The target is an HTH hxlR-type domain-containing protein from Streptomyces. Its binding site lies on helices, where alanine, leucine, isoleucine and valine side chains form a largely nonpolar surface alongside lysine, threonine and glutamine.

Target sequence: MTPLRPRTAHQPDPDPDQLPEPLEALARAFALLGTRGTGLVITALAKGPADLHLIHERVPGLSDGLLTRRLREMTALGLVTRTDHPGAPAPTVYTLAAHGKALLIPLAALTVWAQDHLSAQASEGTLPQTWNGT

The starting design, a 79-residue minibinder: SMQQLIERIKLNITLYLAFFEDQEGGEKPVADLKELKVRIEAADKDPNADAEVLEVDRLVIKHIKIGQEYQLIARLKNQ

Modelled complex:
């Protein structure tokens, strides 16, 4: 049980439309992971740093616009680092940051659970595509 | 299917290697996972290797708990 006790001068009033913790943290995790493409991008970058071309080769099926949007969002959240080379025609390289790598352990656990408990139920195709699509 | 299991094991090894390679003290998990990668790749080529696939899976899955222990240690150091 998390006590509600310490307040600071900067703590906002509770918003009645917001979930309490820890449910709010769970909602943020699903907002990130429940979007198609996020898990695929993480998996592509777990194989090593990559420019957009290499990410597309590692993760077929994402449009350029969707991939760019996911990378921008993940960079803004601190999950991905981008490296620009302003003096050359070299492409931008994307790398999982330490924050992004911290997600890899729970993500792996989720794949084990999903393969054990959802693969038979997912035969109708209602769940997002996983990397187990071979 | 066994093929789907093999591909999930390979994915898990990729994710764990990316995590542990940057961790202080991660040298043993990395070495163990690289050995398991060799084993699953060999088992993938052998149609009679179901028992080996299941054994590799059991060993790879232990890295969920190991990874959580590394993350807990890092959290405590940042207090």
């Amino acid at each position: 049980m998390t006590p509600l006790r310490p307040r600071t001068a900067h703590q906002p009033d509770p918003d009645p439309d917001q979930l309490p913790e820890p449910l709010e943290a769970l909602a943020r995790a699903f907002a990130l992971l429940g979007t198609r493409g996020t898990g695929l991008v993480i998996t592509a970058l777990a194989k090593g740093p990559a420019d957009l071309h290499l990410i597309h080769e590692r993760v077929p099926g994402l449009s350029d616009g969707l991939l760019t949007r996911r990378l921008r969002e993940m960079t803004a959240l601190g999950l991905v680092t981008r490296t620009d080379h302003p003096g050359a025609p070299a492409p931008t390289v994307y790398t999982l940051a330490a924050h992004g790598k911290a997600l890899l352990i729970p993500l792996a656990a989720l794949t084990v659970w999903a393969q054990d408990h959802l693969s038979a139920q997912a035969s109708e195709g209602t769940l997002p595509q996983t990397w187990n699509g071979t | 299917s066994m093929q789907q299991l093999i591909e999930r094991i390979k994915l898990n090894i990729t994710l764990y290697l990316a995590f542990f390679e940057d961790q202080e003290g991660g040298e043993k998990p990395v070495a163990d996972l690289k050995e398991l990668k060799v084993r699953i790749e060999a088992a993938d080529k052998d149609p009679n290797a179901d028992a080996e696939v299941l054994e590799v899976d059991r060993l790879v899955i232990k890295h969920i708990k190991i990874g959580q222990e590394y993350q807990l240690i890092a959290r405590l150091k940042n207090q």

All structures and outcomes here are computed, with each change judged from a predicted complex and nothing measured.

The binder meets the site with its first and third helices. On helix 1, Gln4, Arg8 and Asn12 face the region of target Thr111 and Gln115, while Thr14 and Ala18 lie against target Ala46. The binder's Leu15, Tyr16 and Phe19 cover the stretch from target Leu104 to Ala108, and its Asp22 pairs with target Lys101. From helix 3, Ile61, Ile64 and Gln71 reach target Val112, Ala109 and Ile105, respectively. Each round edits the running best, initially this design.

Round 1 puts p.Thr14Val and p.Leu15Met on the binder; predicted affinity increases relative to the running best. Both helix 1 positions keep their partners, Val14 against target Ala46 and Lys47, and Met15 against target Leu104, Leu107 and Ala108. Nearby, binder Phe19 trades contact with target Leu104 for Ala102. Flexible, unbranched methionine may fit this nonpolar patch better, though this round alone cannot divide the credit. Both replacements are carried forward.

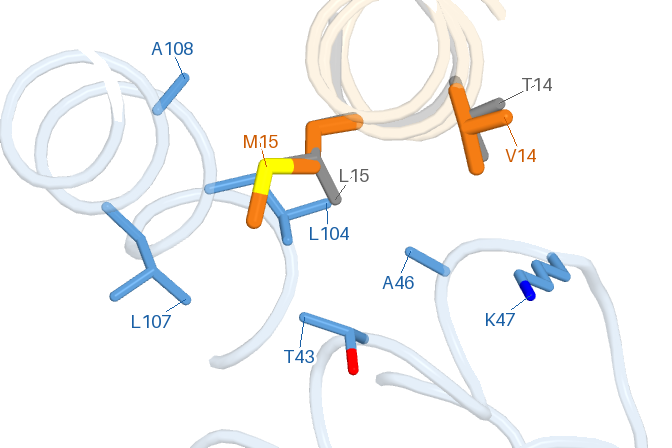
Binder p.Thr14Val and p.Leu15Met, with old side chains gray, new ones orange, and target residues including Ala46, Lys47, Leu104 and Leu107 blue. These views use one predicted model apiece and draw its polar contacts as dashes; the text follows the consensus of the predictions, so the two can differ.

Round 2 sets p.Leu5Ser with p.Val14Ala against the running best: predicted binding is about equivalent. Binder Leu5 only grazes target Gln115, whereas serine hydrogen-bonds to it, but the backbone hydrogen bond from binder Gln4 to that residue disappears. The smaller Ala14 keeps target Lys47 and loses Ala46. Gains and losses may cancel, and neither replacement is kept.

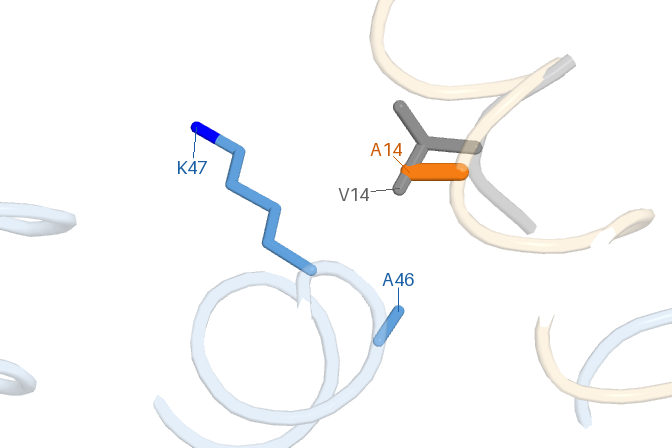
Binder p.Val14Ala beside target Ala46 and Lys47.

In round 3, a change is made to the binder: p.Met15Leu. The predicted outcome for binding is a decline. Leucine touches the same target residues as methionine, Leu104, Leu107 and Ala108, but binder Phe19 loses target Ala102. This reversal isolates part of round 1 and shows that Met15 contributes in its own right, perhaps through its fit and its influence on the neighboring ring.

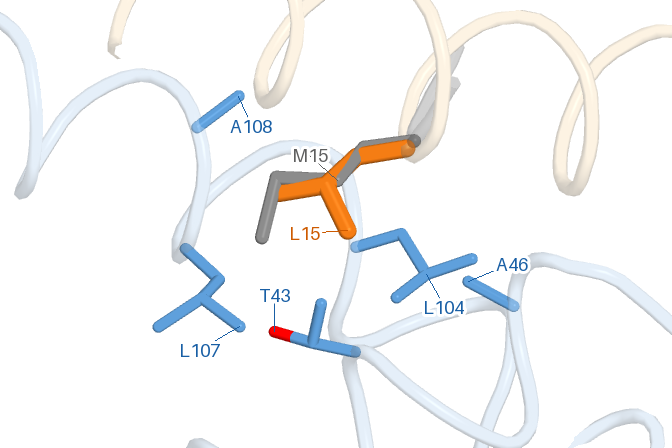
Binder p.Met15Leu among target Leu104, Leu107 and Ala108.

Round 4 brings p.Phe19Gln to the binder; modelled affinity falls far below that of the running best. The phenylalanine ring rests on target Ala102 and Ile105, and with glutamine the binder can no longer be placed reliably. A polar amide is probably a poor substitute for a broad hydrophobic ring on this surface.

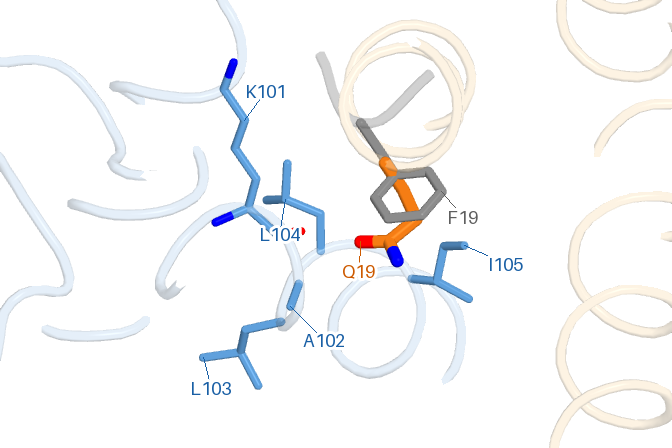
Binder p.Phe19Gln beside the target stretch from Lys101 to Ile105.

Round 5 compares p.Asn12Tyr with the running best: much weaker predicted binding. Binder Asn12 hydrogen-bonds to target Thr111. Tyrosine gives up that bond, lies against target Thr111 and Val112, and bonds to Gln115. Meanwhile binder Arg8 loses its packing on target Thr111 and Val112, and binder Gln4 loses its backbone bond. The ring seems to win its contacts by displacing useful neighbors.

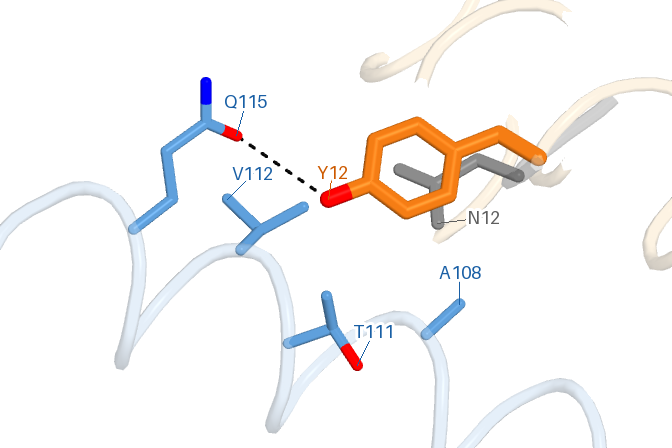
Binder p.Asn12Tyr with target Ala108, Thr111, Val112 and Gln115.

Round 6 makes a change on helix 3: p.Gln71Leu. Binding is predicted to be essentially unchanged. Glutamine hydrogen-bonds to the backbone of target Ala102 and leans on Ile105, while leucine makes nonpolar contact with both. The added packing may compensate for the missing bond. Gln71 stays in the binder.

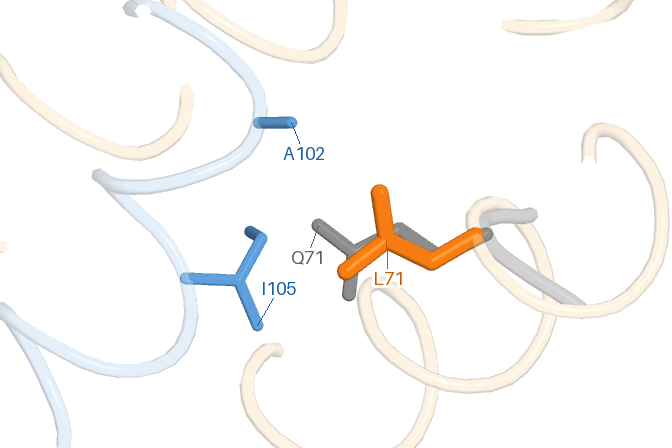
Binder p.Gln71Leu next to target Ala102 and Ile105.

The variant in round 7 is p.Phe19Met; computed affinity drops sharply relative to the running best. Where the ring covered target Ala102 and Ile105, methionine yields no dependable bound arrangement. Since this side chain is nonpolar too, hydrophobicity alone appears insufficient, and the size or flat, rigid shape of phenylalanine probably matters.

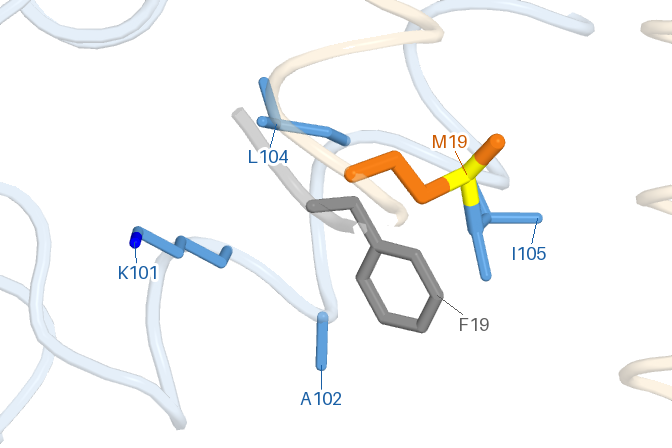
Binder p.Phe19Met with target Lys101, Ala102, Leu104 and Ile105.

Round 8 weighs p.Ala18Asn against the running best: weaker, by prediction. Binder Ala18 simply touches target Ala46. Asparagine keeps that contact, adds a hydrogen bond to the same residue's backbone, and reaches target Lys101 and Leu104. These added contacts do not explain the decline, though crowding or the cost of stripping water from an amide could.

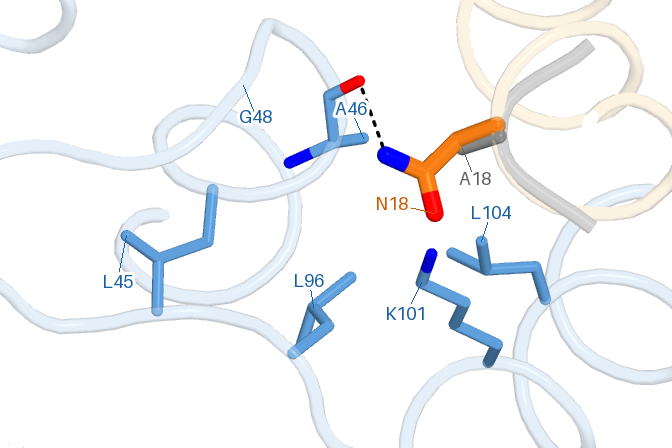
Binder p.Ala18Asn amid target residues including Ala46, Lys101 and Leu104.

In round 9, the binder receives p.Leu5Val and p.Ile61Val. The expected outcome for binding is little or no change. Binder position 5 still only brushes target Gln115, and position 61, on helix 3, still meets target Val112 despite being a carbon smaller. The pair seems tolerated but is not adopted.

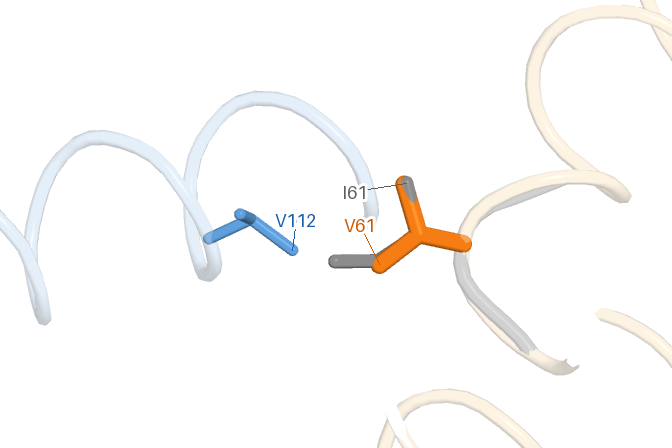
Binder p.Ile61Val opposite target Val112.

Round 10 places p.Asp22Met and p.Ile61Phe on the binder; predicted affinity is greatly decreased relative to the running best. Binder Asp22 had formed a salt bridge with target Lys101, and binder Ile61 had rested on target Val112, but the variant has no trustworthy placement. The lost charge, the bulky ring or both could be responsible.

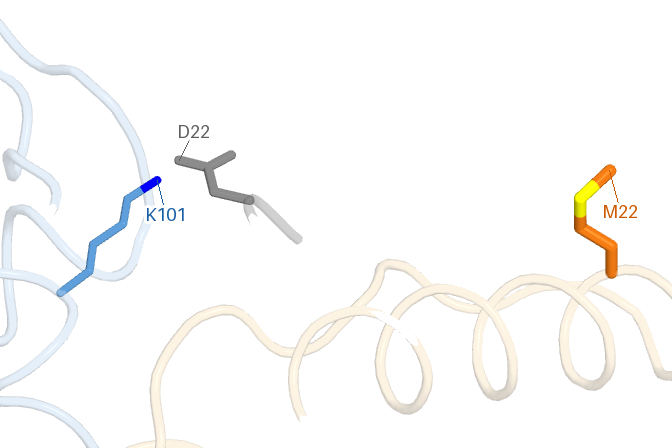
Binder p.Asp22Met near target Lys101, with the variant laid onto the earlier design's pose.

Round 11 tests p.Asp22Gln alone against the running best: far weaker modelled binding. Glutamine is polar but neutral, so it cannot reproduce the salt bridge to target Lys101, and no well-defined complex emerges. Changing this aspartate is enough for a large loss, which suggests that the charge pair anchors this end of helix 1.

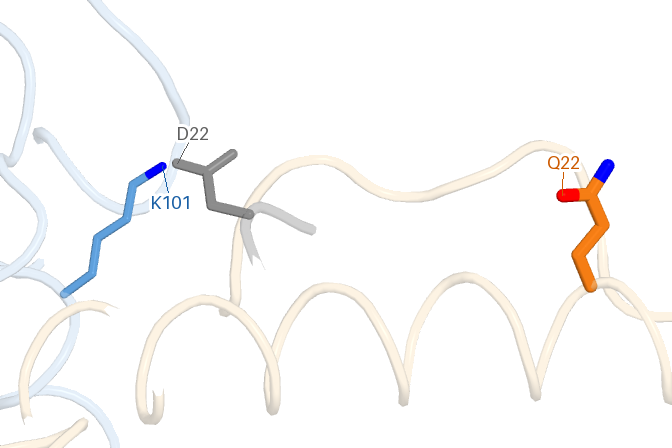
Binder p.Asp22Gln near target Lys101, superimposed on the earlier design's pose.

Round 12 introduces p.Gly67Glu into the binder. The predicted outcome for binding is a steep decline. Gly67, on helix 3, makes only glancing contact with target Ile105, and the variant's position on the target is uncertain. A long, charged side chain may have neither room nor a suitable partner beside that isoleucine. A residue with little contact can still be sensitive to replacement.

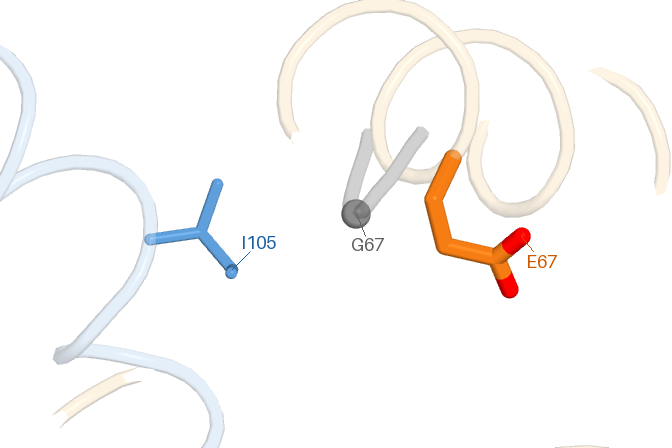
Binder p.Gly67Glu by target Ile105, overlaid on the earlier design's pose.

Round 13 gives the binder p.Asn12Trp; expected affinity is much lower than for the running best. Tryptophan exchanges the hydrogen bond to target Thr111 for packing on Thr111 and Val112. As with tyrosine, binder Arg8 loses its contact with those residues, and binder Gln4 its bond to target Gln115. The repeated pattern suggests that large rings disrupt this polar cluster.

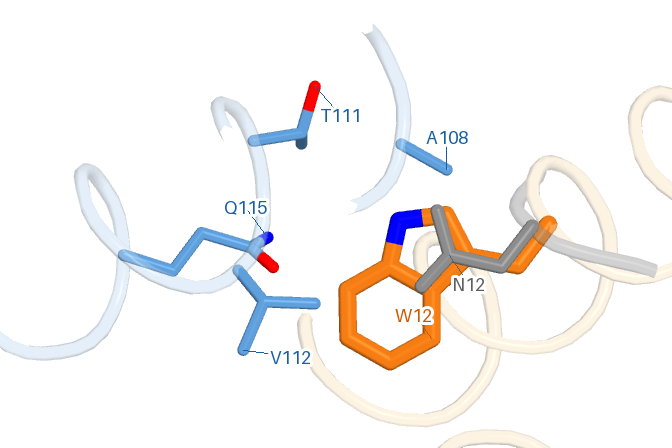
Binder p.Asn12Trp with target Ala108, Thr111, Val112 and Gln115.

Round 14 is p.Arg8Ser versus the running best: weaker computed binding. The long arginine lies across target Thr111, Val112 and Gln115 and hydrogen-bonds to the last, while serine retains only the bond. Binder Gln4 and Asn12 also lose their hydrogen bonds, and new contacts from binder Ile64 to target Ala108 and Val112 do not make up the difference. Arginine's length probably supplies both packing and support for its neighbors.

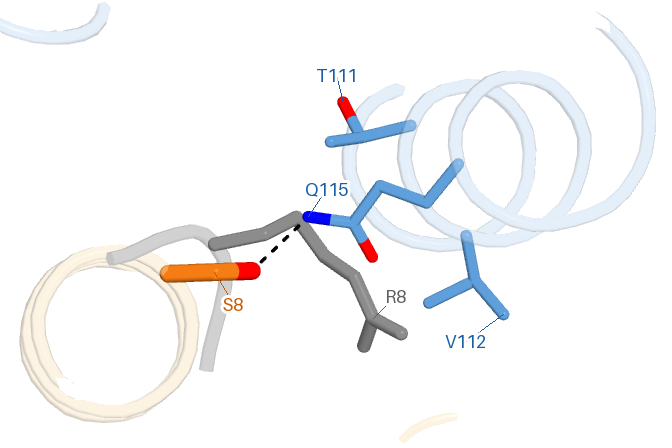
Binder p.Arg8Ser facing target Thr111, Val112 and Gln115.

In round 15, changes are made together: p.Asn12Phe and p.Met15Glu. The modelled outcome for binding is a large decline, and the complex is too uncertain for its contacts to be read. Phenylalanine cannot supply the hydrogen bond to target Thr111, and glutamate brings a charge where methionine met target Leu104, Leu107 and Ala108. Either could be damaging, and their effects cannot be separated.

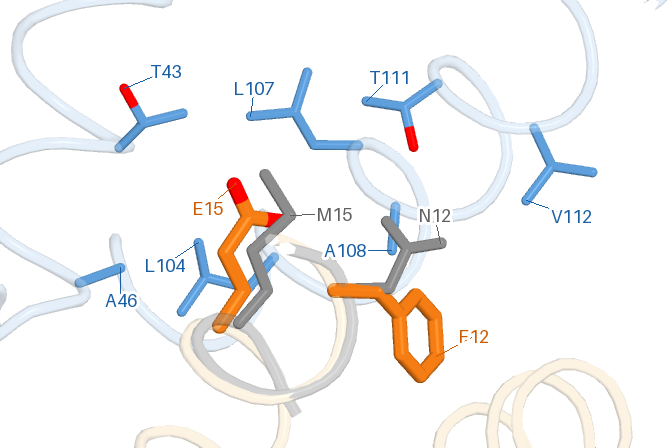
Binder p.Asn12Phe and p.Met15Glu laid onto the earlier design's pose, near target Leu104, Leu107, Ala108 and Thr111.

Round 16 combines p.Phe19Met with p.Asp22Glu; predicted affinity ends up far below the running best. No reliable pose shows what becomes of the packing on target Ala102 and Ile105 or the salt bridge to Lys101. Glutamate preserves the charge with a longer reach, but because p.Phe19Met is so costly alone, this round cannot tell whether glutamate would be acceptable.

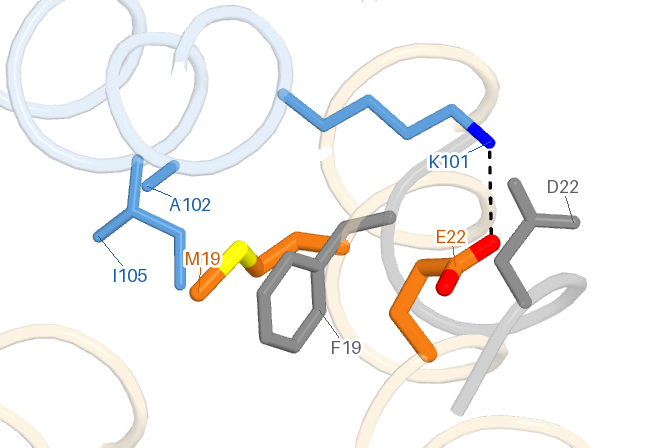
Binder p.Phe19Met and p.Asp22Glu with target Lys101, Ala102 and Ile105.

Round 17 sets p.Tyr16Leu against the running best: stronger predicted binding. Tyrosine, on helix 1, presses against target Ile105 and Ala108, whereas leucine only skims Ile105, and binder Ile64 now reaches target Ala108. Removing the bulky ring may let helix 3 settle more comfortably on the target, even though position 16 itself touches less. The replacement is carried forward, joining Val14 and Met15.

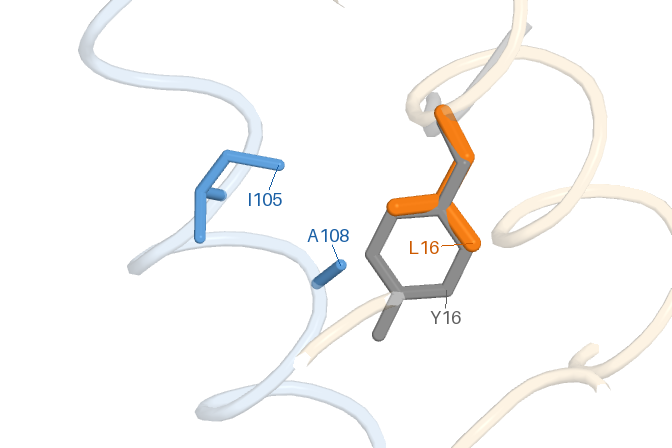
Binder p.Tyr16Leu beside target Ile105 and Ala108.

Round 18 changes the binder by p.Val14Thr and p.Ile61Leu. The predicted outcome for binding is no appreciable change. Threonine, similar in shape to valine, keeps target Ala46 and Lys47, and leucine keeps target Val112. Unless the effects offset each other, this suggests that position 14 contributed little in round 1. Neither replacement is retained.

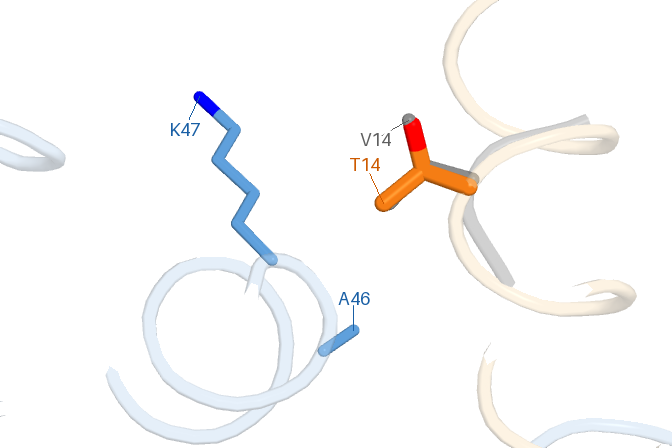
Binder p.Val14Thr beside target Ala46 and Lys47.

Round 19 puts p.Gln4Asn on the binder; computed affinity roughly matches the running best. The backbone hydrogen bond between this helix 1 position and target Gln115 persists, which plausibly explains why shortening the side chain matters so little. The binder keeps Gln4.

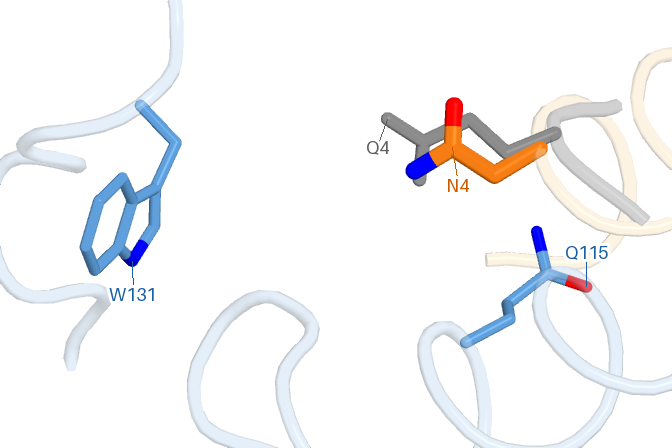
Binder p.Gln4Asn with target Gln115 and Trp131.

The best design overall comes from round 17. It carries p.Thr14Val, p.Leu15Met and p.Tyr16Leu, has a confidently modelled interface, and is predicted to bind far better than the starting design.

Final sequence: SMQQLIERIKLNIVMLLAFFEDQEGGEKPVADLKELKVRIEAADKDPNADAEVLEVDRLVIKHIKIGQEYQLIARLKNQ

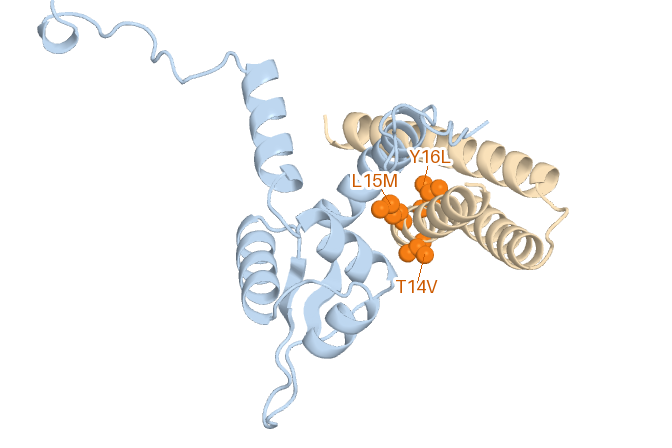
The whole final complex, with the target pale blue, the binder pale orange, and the changed side chains Val14, Met15 and Leu16 as orange spheres.

Against this target, the predictions favor a well-fitted hydrophobic center on helix 1 with polar anchors on either side. In the center, they prefer methionine to leucine at binder position 15, against target Leu104, Leu107 and Ala108. They also favor the phenylalanine ring at binder position 19, over target Ala102 and Ile105, and leucine over the bulkier tyrosine at binder position 16. On one side, the negative charge of binder Asp22 meets target Lys101. On the other, the binder's long Arg8 and compact, polar Asn12 engage target Thr111, Val112 and Gln115 between them.

The surrounding binder positions appear more forgiving. Valine, threonine and alanine at 14, and isoleucine, valine and leucine at 61, give similar predictions, although they were compared only in paired replacements. Position 71 accepts glutamine or leucine, and position 4 glutamine or asparagine.

The predictions argue against aromatic rings at binder position 12, shortening Arg8 to serine, giving up the ring of Phe19 and neutralizing Asp22. They also favor leaving binder Ala18 and Gly67 small, at least over the polar or charged alternatives tried. Extra contacts alone are a poor guide on this surface, where a side chain seems to do best when it fits its own patch and leaves its neighbors room to reach theirs.